Engineer: The target is a glutathione-dependent peroxiredoxin: MRKKELQLILIINRRDNMQNYSLLFKDKRVAIFGLPGAFTPTCSSKHLPEYEAMADELLQHVDDIYCVSVNDKFVMDAWANSLNIEKVKTIPDGNGDFTSEILMLVDKSNKGFGKRSWRYSAILKDGVIEKMFIEEGKGHNVPTDYDPYEVSDPKTMLKYLKGE

The starting nanobody, numbered sequentially, is: QVQLQESGGGLVQAGGSLRLSCAASGRTEDIFFVGWFRQAPGKEREFVATVEWNGDRTVYADFVKGRFTLSRDNAKNMVYLQMNSLKPEDTAVYYCGALVRDPDSGIRSYEAYWGQGTQVTVSS

This is the structural model for those sequences.
């Protein structure tokens, strides 16, 4: 069978923003990564800075790199500026619609965060998931010290992109 | 590998109902989530409804507005889409799609699988 028939087309539609995400991803191969929140410890000390540090290598294989978080634009902008982020772009998913459609929206109310993203990364080709790396143990209100960062990192993604 | 086969499409009058079925076979224990997507002529393929294979939360596109219900029977590896109150704008090819764990990677990662699609036509 044709390999294209084996790809999940995750067409992300919002009634008020139906074209927004599809326009960002149309005719492109992009790397995205989703994380629990701007200004939070692992996101600020590891996940976002690591993608920024490896951005030049990643951009040899993808057209753009996006950080997705359930935060508004003002929070995402302030966060990115505080970390001197220049190459990674942010997608403020403040209503959680994108994150919900990709099935990564989880309840983190036991941390006082409300609804947030589980930690993941993905390659999208023309808006279709090509490959996705999802951290182990996805669930609602997981123990507050449980926040794995093992497969959604940029080294793992680059290895995939190089065919290694 | 996972194979997906849709059935249940056809011609129906506006206001009518159809039930689509998706049979999954192969390495179904590796399915992470599964769902329905549709593509009308000249339009982009769009999400309709998805659910985690072993979870309880279903996500629906806004245009569904309670008219469609996704259900599944994991013992039979079946996923269903009950479509009620059908409108002419629901006319499309409906695809079953799944995100499945890649068994050949030493890393936990996932790839997409699709069925061949089933035509739904809603006449006015």
């Amino acid at each position: 069978m044709r390999k294209k028939e084996l790809q999940l087309i995750l067409i992300i539609n919002r009634r008020d923003n139906m074209q927004n995400y599809s326009l960002l991803f149309k005719d492109k191969r992009v790397a995205i990564f989703g994380l629990p929140g701007a200004f939070t410890p692992t996101c600020s000390s590891k996940h976002l800075p690591e993608y920024e540090a490896m951005a030049d290598e990643l951009l040899q294989h993808v057209d753009d790199i996006y950080c997705v978080s359930v935060n508004d634009k003002f929070v995402m902008d302030a966060w990115a500026n505080s970390l001197n982020i220049e190459k990674v772009k942010t997608i403020p998913d403040g209503n959680g619609d994108f994150t919900s459609e990709i099935l990564m929206l989880v309840d983190k109310s036991n941390k006082g965060f409300g609804k947030r993203s589980w930690r993941y990364s993905a390659i999208l080709k023309d808006g279709v998931i090509e490959k996705m790396f999802i951290e182990e143990g996805k669930g609602h209100n997981v123990p507050t010290d449980y926040d794995p960062y093992e497969v959604s990192d940029p080294k793992t993604m680059l290895k995939y992109l190089k065919g290694e | 590998q996972v194979q997906l086969q849709e059935s249940g499409g056809g011609l129906v009058q506006a206001g009518g109902s159809l039930r689509l079925s998706c049979a999954a076979s192969g390495r179904t224990e590796d399915i992470f989530f599964v769902g329905w997507f549709r593509q009308a002529p000249g339009k982009e393929r769009e999400f309709v409804a998805t659910v985690e294979w072993n979870g309880d939360r279903t996500v629906y596109a806004d245009f569904v507005k309670g008219r469609f219900t996704l259900s599944r029977d994991n013992a039979k590896n079946m996923v269903y889409l009950q479509m009620n109150s059908l409108k002419p704008e629901d006319t499309a090819v409906y695809y079953c799609g799944a995100l499945v764990r890649d068994p050949d990677s030493g890393i936990r990662s996932y790839e997409a699988y699709w069925g061949q699609g089933t035509q739904v036509t809603v006449s006015s």

How does it sit?

Analyst: The structures and outcomes here all come from computation, not experiment. CDR3 runs along the target's K131 to E136 stretch. Binder F32 and F33 rest on target M104, I134 and L103, binder E52 pairs with target K138, and the framework covers target L6 to L10.

Engineer: Does F33D+S109V strengthen or weaken the complex?

Analyst: It is predicted to weaken it greatly. Binder F33 packs on target L103, and binder S109 hydrogen-bonds to target K131. The variant has no reliable pose, but a charge beside leucine and valine's lack of a hydroxyl are both plausible costs.

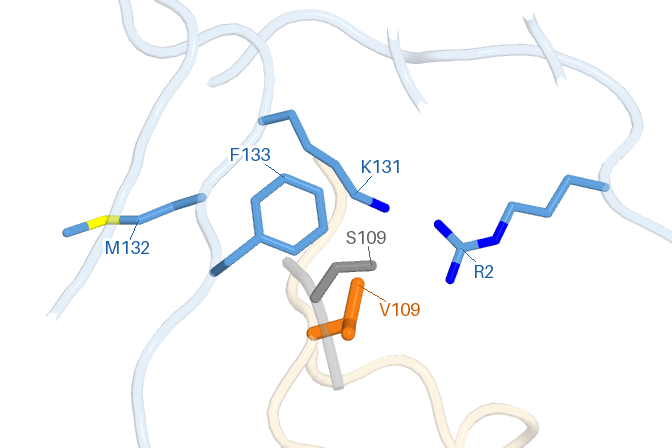
S109V near target K131 and F133, with the old side chain gray, the new one orange and target residues blue. Throughout, dashed lines are the polar contacts of just the one model drawn; the discussion ignores those that don't recur across predictions.

Engineer: How would you describe the impact of T50V+I107S?

Analyst: Negative, most likely. Binder T50 only grazes target E101 and L103, while binder I107 lies against target F133. The placement becomes uncertain; small, polar serine may cover that ring poorly.

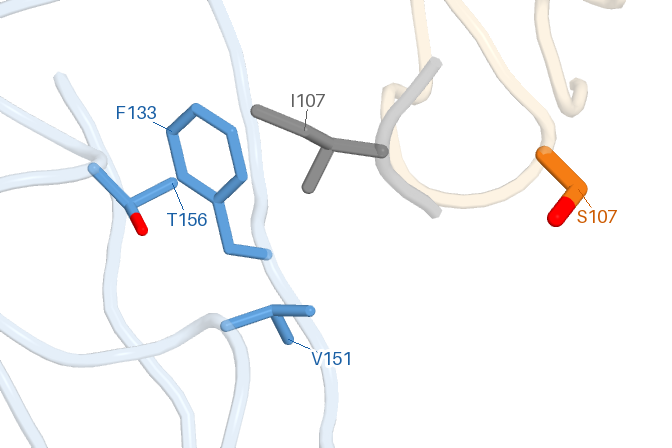
I107S overlaid on the earlier pose, near target F133, V151 and T156.

Engineer: Is Y110F+E111P bad news for binding?

Analyst: Yes, predicted binding suffers badly, with no dependable pose. Binder Y110 shares a backbone hydrogen bond with target M132, and binder E111 forms a salt bridge with target K131. Proline removes the charge and could distort the neighboring backbone pairing.

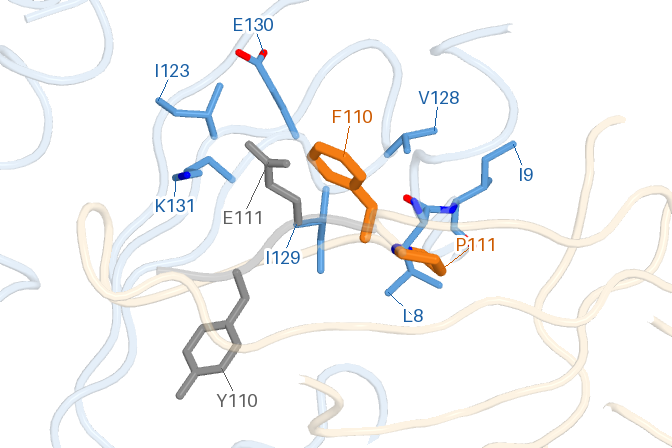
Y110F+E111P overlaid on the earlier pose, near target I129, E130 and K131.

Engineer: T50V+Y110K: good idea or bad idea?

Analyst: Bad idea; computed binding drops sharply, and the pose is unresolved. Binder Y110 packs on target M132 and I134, a greasy surface that probably suits lysine poorly. The effect of T50V can't be separated out.

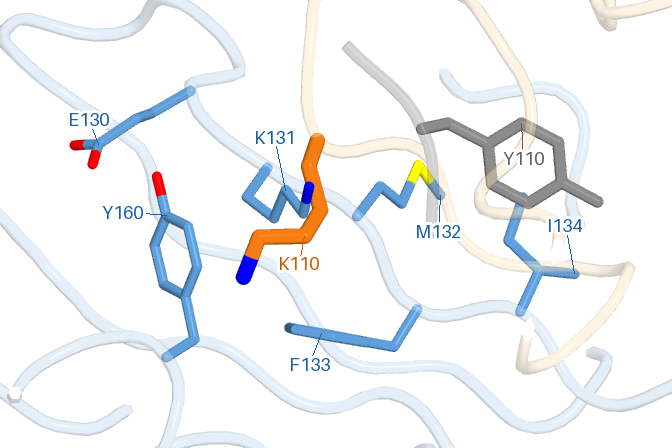
Y110K overlaid on the earlier pose, near target M132 and I134.

Engineer: Does F32L+L99P make the complex stronger or weaker?

Analyst: Weaker, in the prediction, with no settled placement. Leucine offers less surface than binder F32 does to target M104 and I134. Binder L99 just brushes target I129 and M132, but proline there might reshape CDR3.

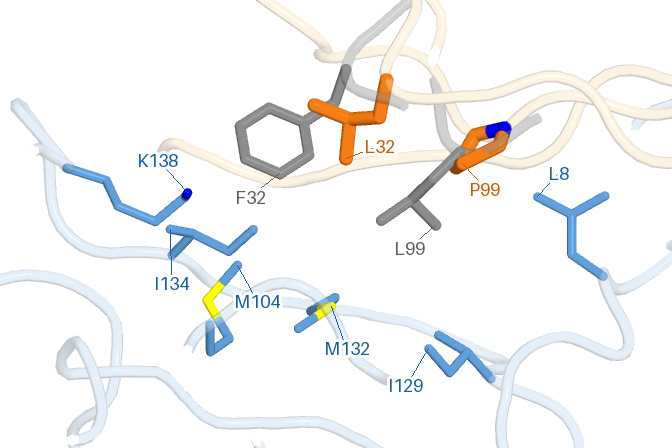
F32L+L99P near target M104, I129, M132 and I134.

Engineer: What impact does E52I+I107L have?

Analyst: Likely a negative one. Isoleucine cannot keep binder E52's salt bridge with target K138, and leucine changes the shape that binder 107 presents to target F133. Without a trustworthy pose, either could be responsible.

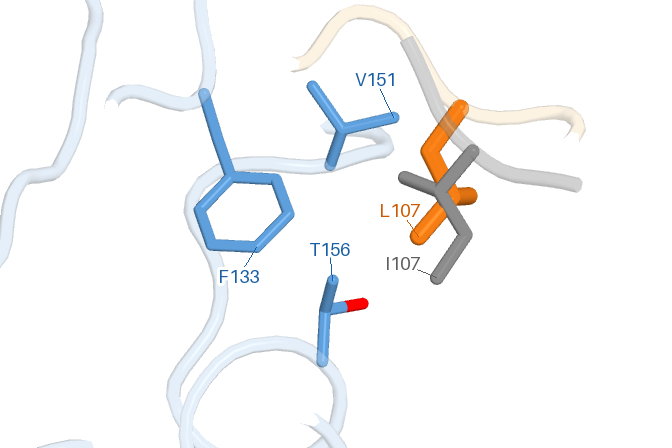
I107L near target F133, V151 and T156.

Engineer: Does A98S+S109A spell trouble?

Analyst: Yes, modelled binding suffers and the arrangement is unclear. Binder A98 has no lasting target contact, so the more visible loss is binder S109's hydroxyl, which bonds to target K131.

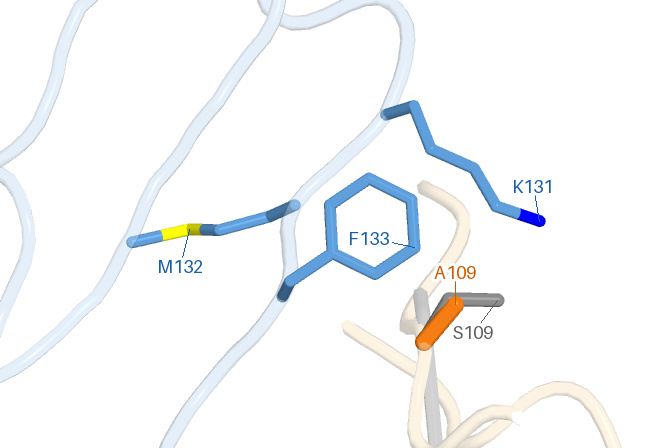
S109A near target K131, M132 and F133.

Engineer: Is E52L+L99D a good move or a bad one?

Analyst: Bad; predicted binding falls steeply, with no clear pose. The binder again gives up its salt bridge to target K138, and aspartate puts a charge near nonpolar target I129 and M132, which is probably costly.

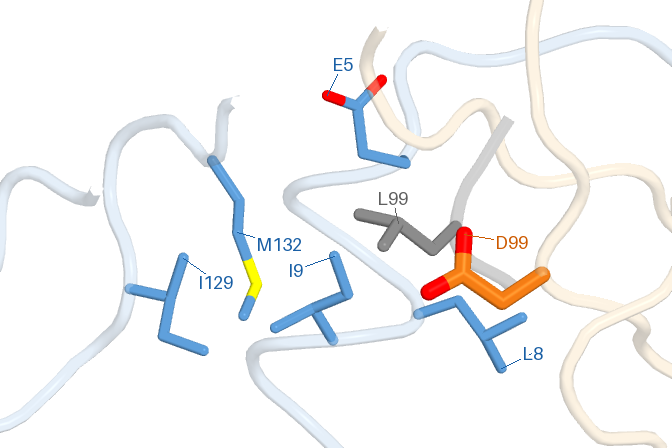
L99D near target L8, I129 and M132.

Engineer: Does G97Y+E111I strengthen or weaken it?

Analyst: It strengthens the predicted complex and becomes the best design so far. Binder 97 makes no steady target contact before or after. Binder 111 trades its salt bridge with target K131 for a light touch on target E130. Binder T50 and V59 gain packing on target L103 and S100, respectively, while binder R57 loses its hydrogen bond to S100. These contacts don't clearly explain the gain, though that salt bridge appears dispensable.

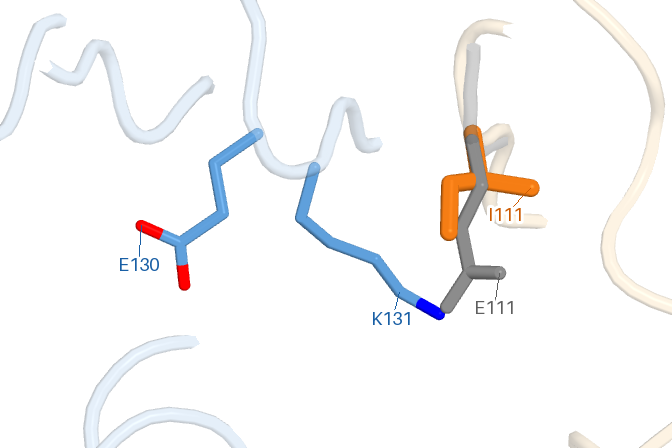
E111I near target E130 and K131.

Engineer: Building on that, how would you rate I107V+Y110F?

Analyst: Positive, most likely, so both mutations carry forward. Binder I107, by now against target V151 and T156, becomes a valine against target F133 and T156. Binder F110 keeps the backbone bond to target M132 and the packing on I134, though not on M132. Binder R108 gains a bond to target E135's backbone, and binder F32 leaves target M104. Y110F is evidently tolerated here, which points toward proline in the earlier Y110F+E111P loss.

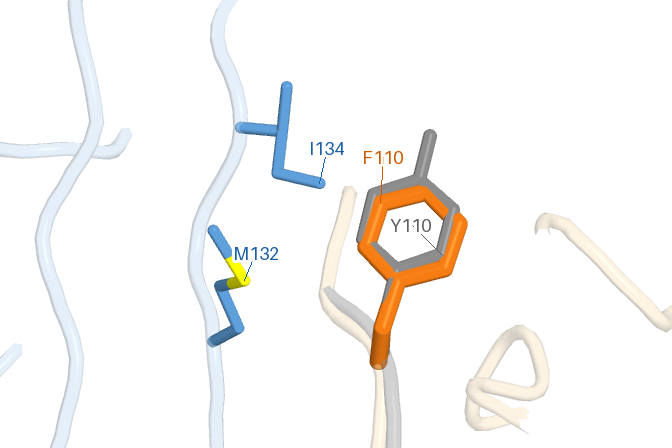
Y110F near target M132 and I134.

Engineer: Is F33L+I111F bad news?

Analyst: Yes, expected binding suffers heavily. Binder F33 packs on target L103, and binder I111 skims target E130 and K131. Both replacements stay hydrophobic, yet no convincing pose emerges, so the cause is unclear.

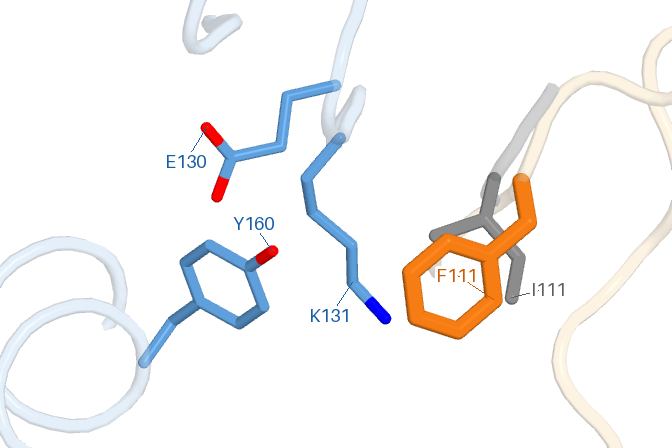
I111F near target E130, K131 and Y160.

Engineer: S109R+F110I: good or bad for binding?

Analyst: Bad; computed affinity plunges, and the placement is uncertain. Arginine brings bulk and positive charge where binder S109 bonds to target K131, and isoleucine removes the ring lying on target I134. Both could disturb the backbone pairing with target M132.

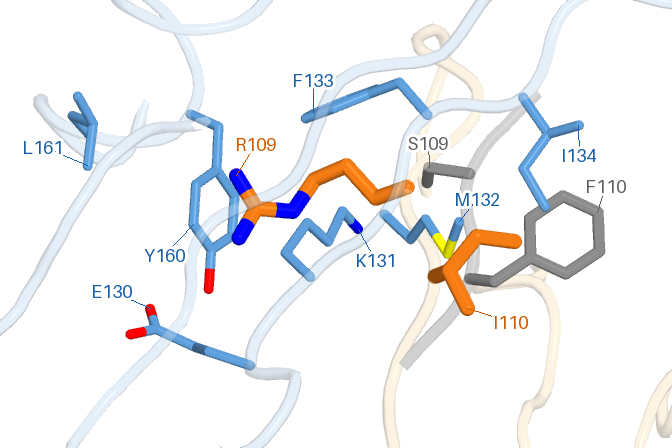
S109R+F110I overlaid on the earlier pose, near target K131, M132 and I134.

Engineer: Does F33N+G55T tighten or loosen the complex?

Analyst: It is predicted to tighten it, giving a new best design so far. Binder N33 still packs on target L103, and binder 55 stays off the target. Binder F32 gains packing on target L103, M104 and K138, while binder R108 loses its bond to target E135's backbone. A smaller, neutral neighbor may let F32 settle in, but F33L lost in its pairing, so size alone isn't a sufficient explanation, and G55T may contribute.

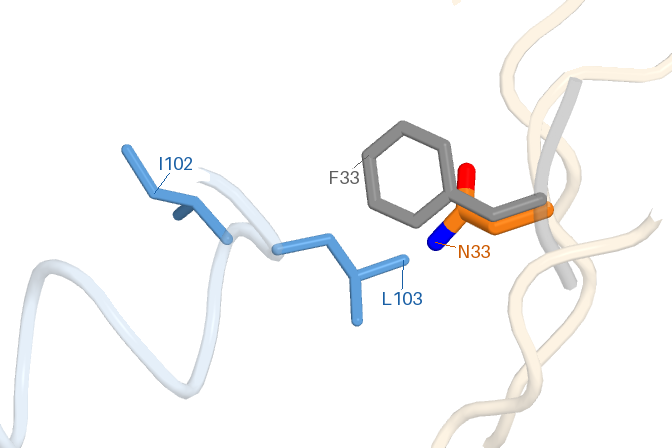
F33N near target I102 and L103.

Engineer: From there, what is the impact of V59L+R108D?

Analyst: Strongly negative, most likely, with no reliable pose. Binder R108 forms a salt bridge with target E136 and bonds to target I134's backbone; aspartate would face E136 with a like charge. Leucine may also crowd binder V59's spot on target S100 and E101.

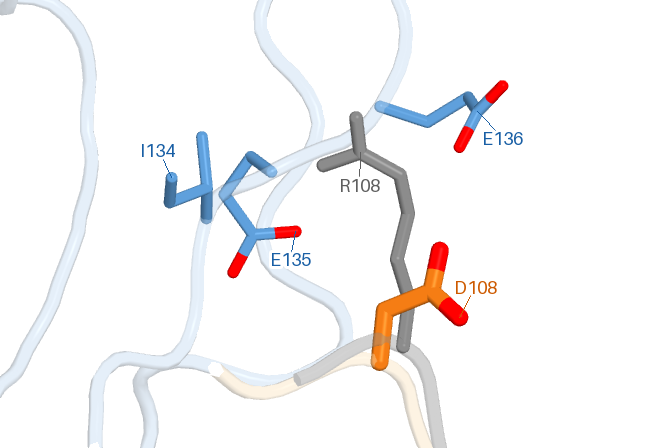
R108D overlaid on the earlier pose, near target I134, E135 and E136.

Engineer: Does N33R+D104R hurt binding?

Analyst: Yes, severely, according to the prediction, and the pose is unresolved. Binder D104 has no steady target contact, whereas binder N33 sits on target L103. As with aspartate, a charge at 33 may be unwelcome beside that leucine.

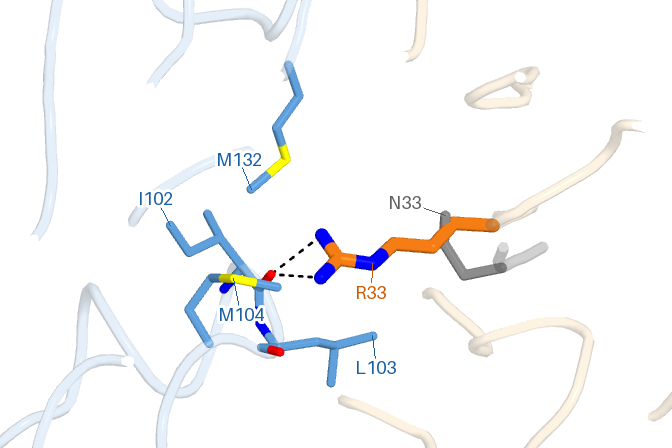
N33R near target I102, L103 and M104.

Engineer: V51T+S109H: good idea or bad?

Analyst: Bad idea; modelled binding drops a long way. Binder 51 loses its faint touch on target L103. Binder H109 still packs on target K131 and F133 but lacks serine's hydrogen bond. Binder V107 comes off target F133, although binder R108 gains a backbone pairing with target I134. Every replacement of S109 accompanies a loss, suggesting that a small hydroxyl fits best.

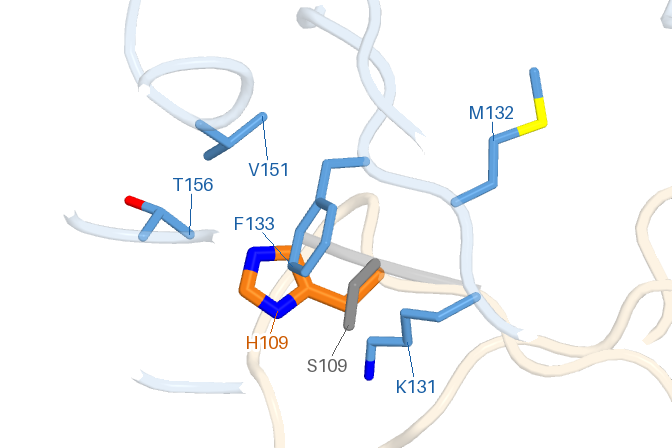
S109H near target K131 and F133.

Engineer: Does R108T+I111F strengthen or weaken the complex?

Analyst: It weakens the computed complex considerably. Binder T108 hydrogen-bonds to target E136 but gives up the salt bridge and the bond to target I134's backbone. Binder F111 keeps the packing on target K131 and adds target Y160. Binder R101 now pairs with target E136, and binder A112 meets target I129, apparently without compensating. I111F appears in an earlier large loss too, so either mutation could be responsible.

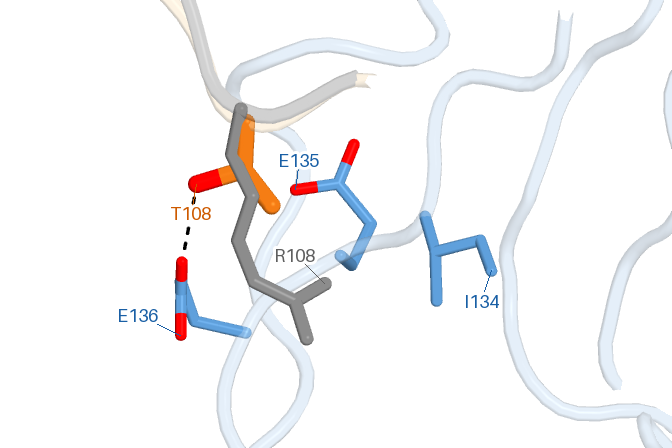
R108T near target I134, E135 and E136.

Engineer: How would you describe the effect of F32M+S105T?

Analyst: Very negative, most likely, with no dependable placement. Binder F32 spans target L103, M104, I134 and K138, and flexible methionine may fill that space less well than a flat ring. Binder S105 only grazes target K131.

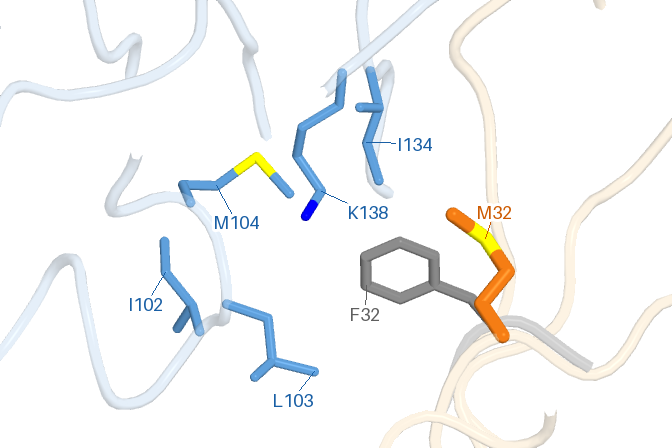
F32M overlaid on the earlier pose, near target L103, M104, I134 and K138.

Engineer: Which design is best overall?

Analyst: The one carrying F33N+G55T+G97Y+I107V+Y110F+E111I, predicted to bind far better than the start, with a confidently modelled interface: QVQLQESGGGLVQAGGSLRLSCAASGRTEDIFNVGWFRQAPGKEREFVATVEWNTDRTVYADFVKGRFTLSRDNAKNMVYLQMNSLKPEDTAVYYCYALVRDPDSGVRSFIAYWGQGTQVTVSS

Its framework now meets the target differently, with binder E44 on target S22 and K26, and binder W114 on target V128.

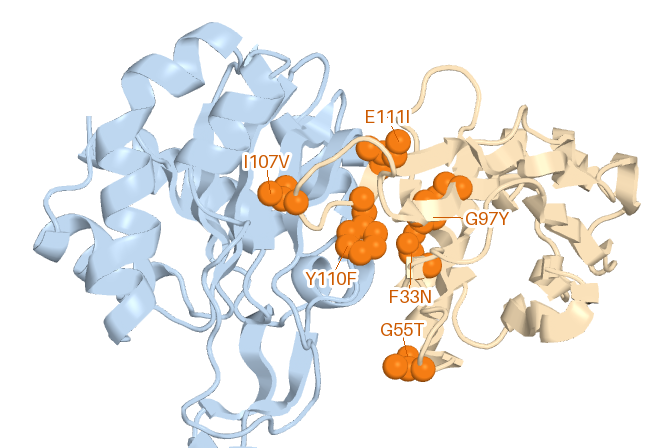
The final complex, with the target pale blue, the binder pale orange and side chains that differ from the start as orange spheres.

Engineer: So what does this target want from a binder?

Analyst: The predictions favor a CDR3 paired along target K131 to E136: a compact hydrophobe at binder 107 against target F133, arginine at 108 for target E136, serine at 109 for target K131, and an aromatic at 110 over target I134, its backbone bonded to target M132. They also favor phenylalanine at binder 32 across target L103 and M104, neutral asparagine at 33, isoleucine at 111, and acids at 52 and 102 for target K138 and K131.

They disfavor charges at binder 33, 99 and 110, proline at 99 or 111, phenylalanine at 111, and replacing F32, E52, R108 or S109. Because the mutations come in pairs, each single-position preference remains an inference.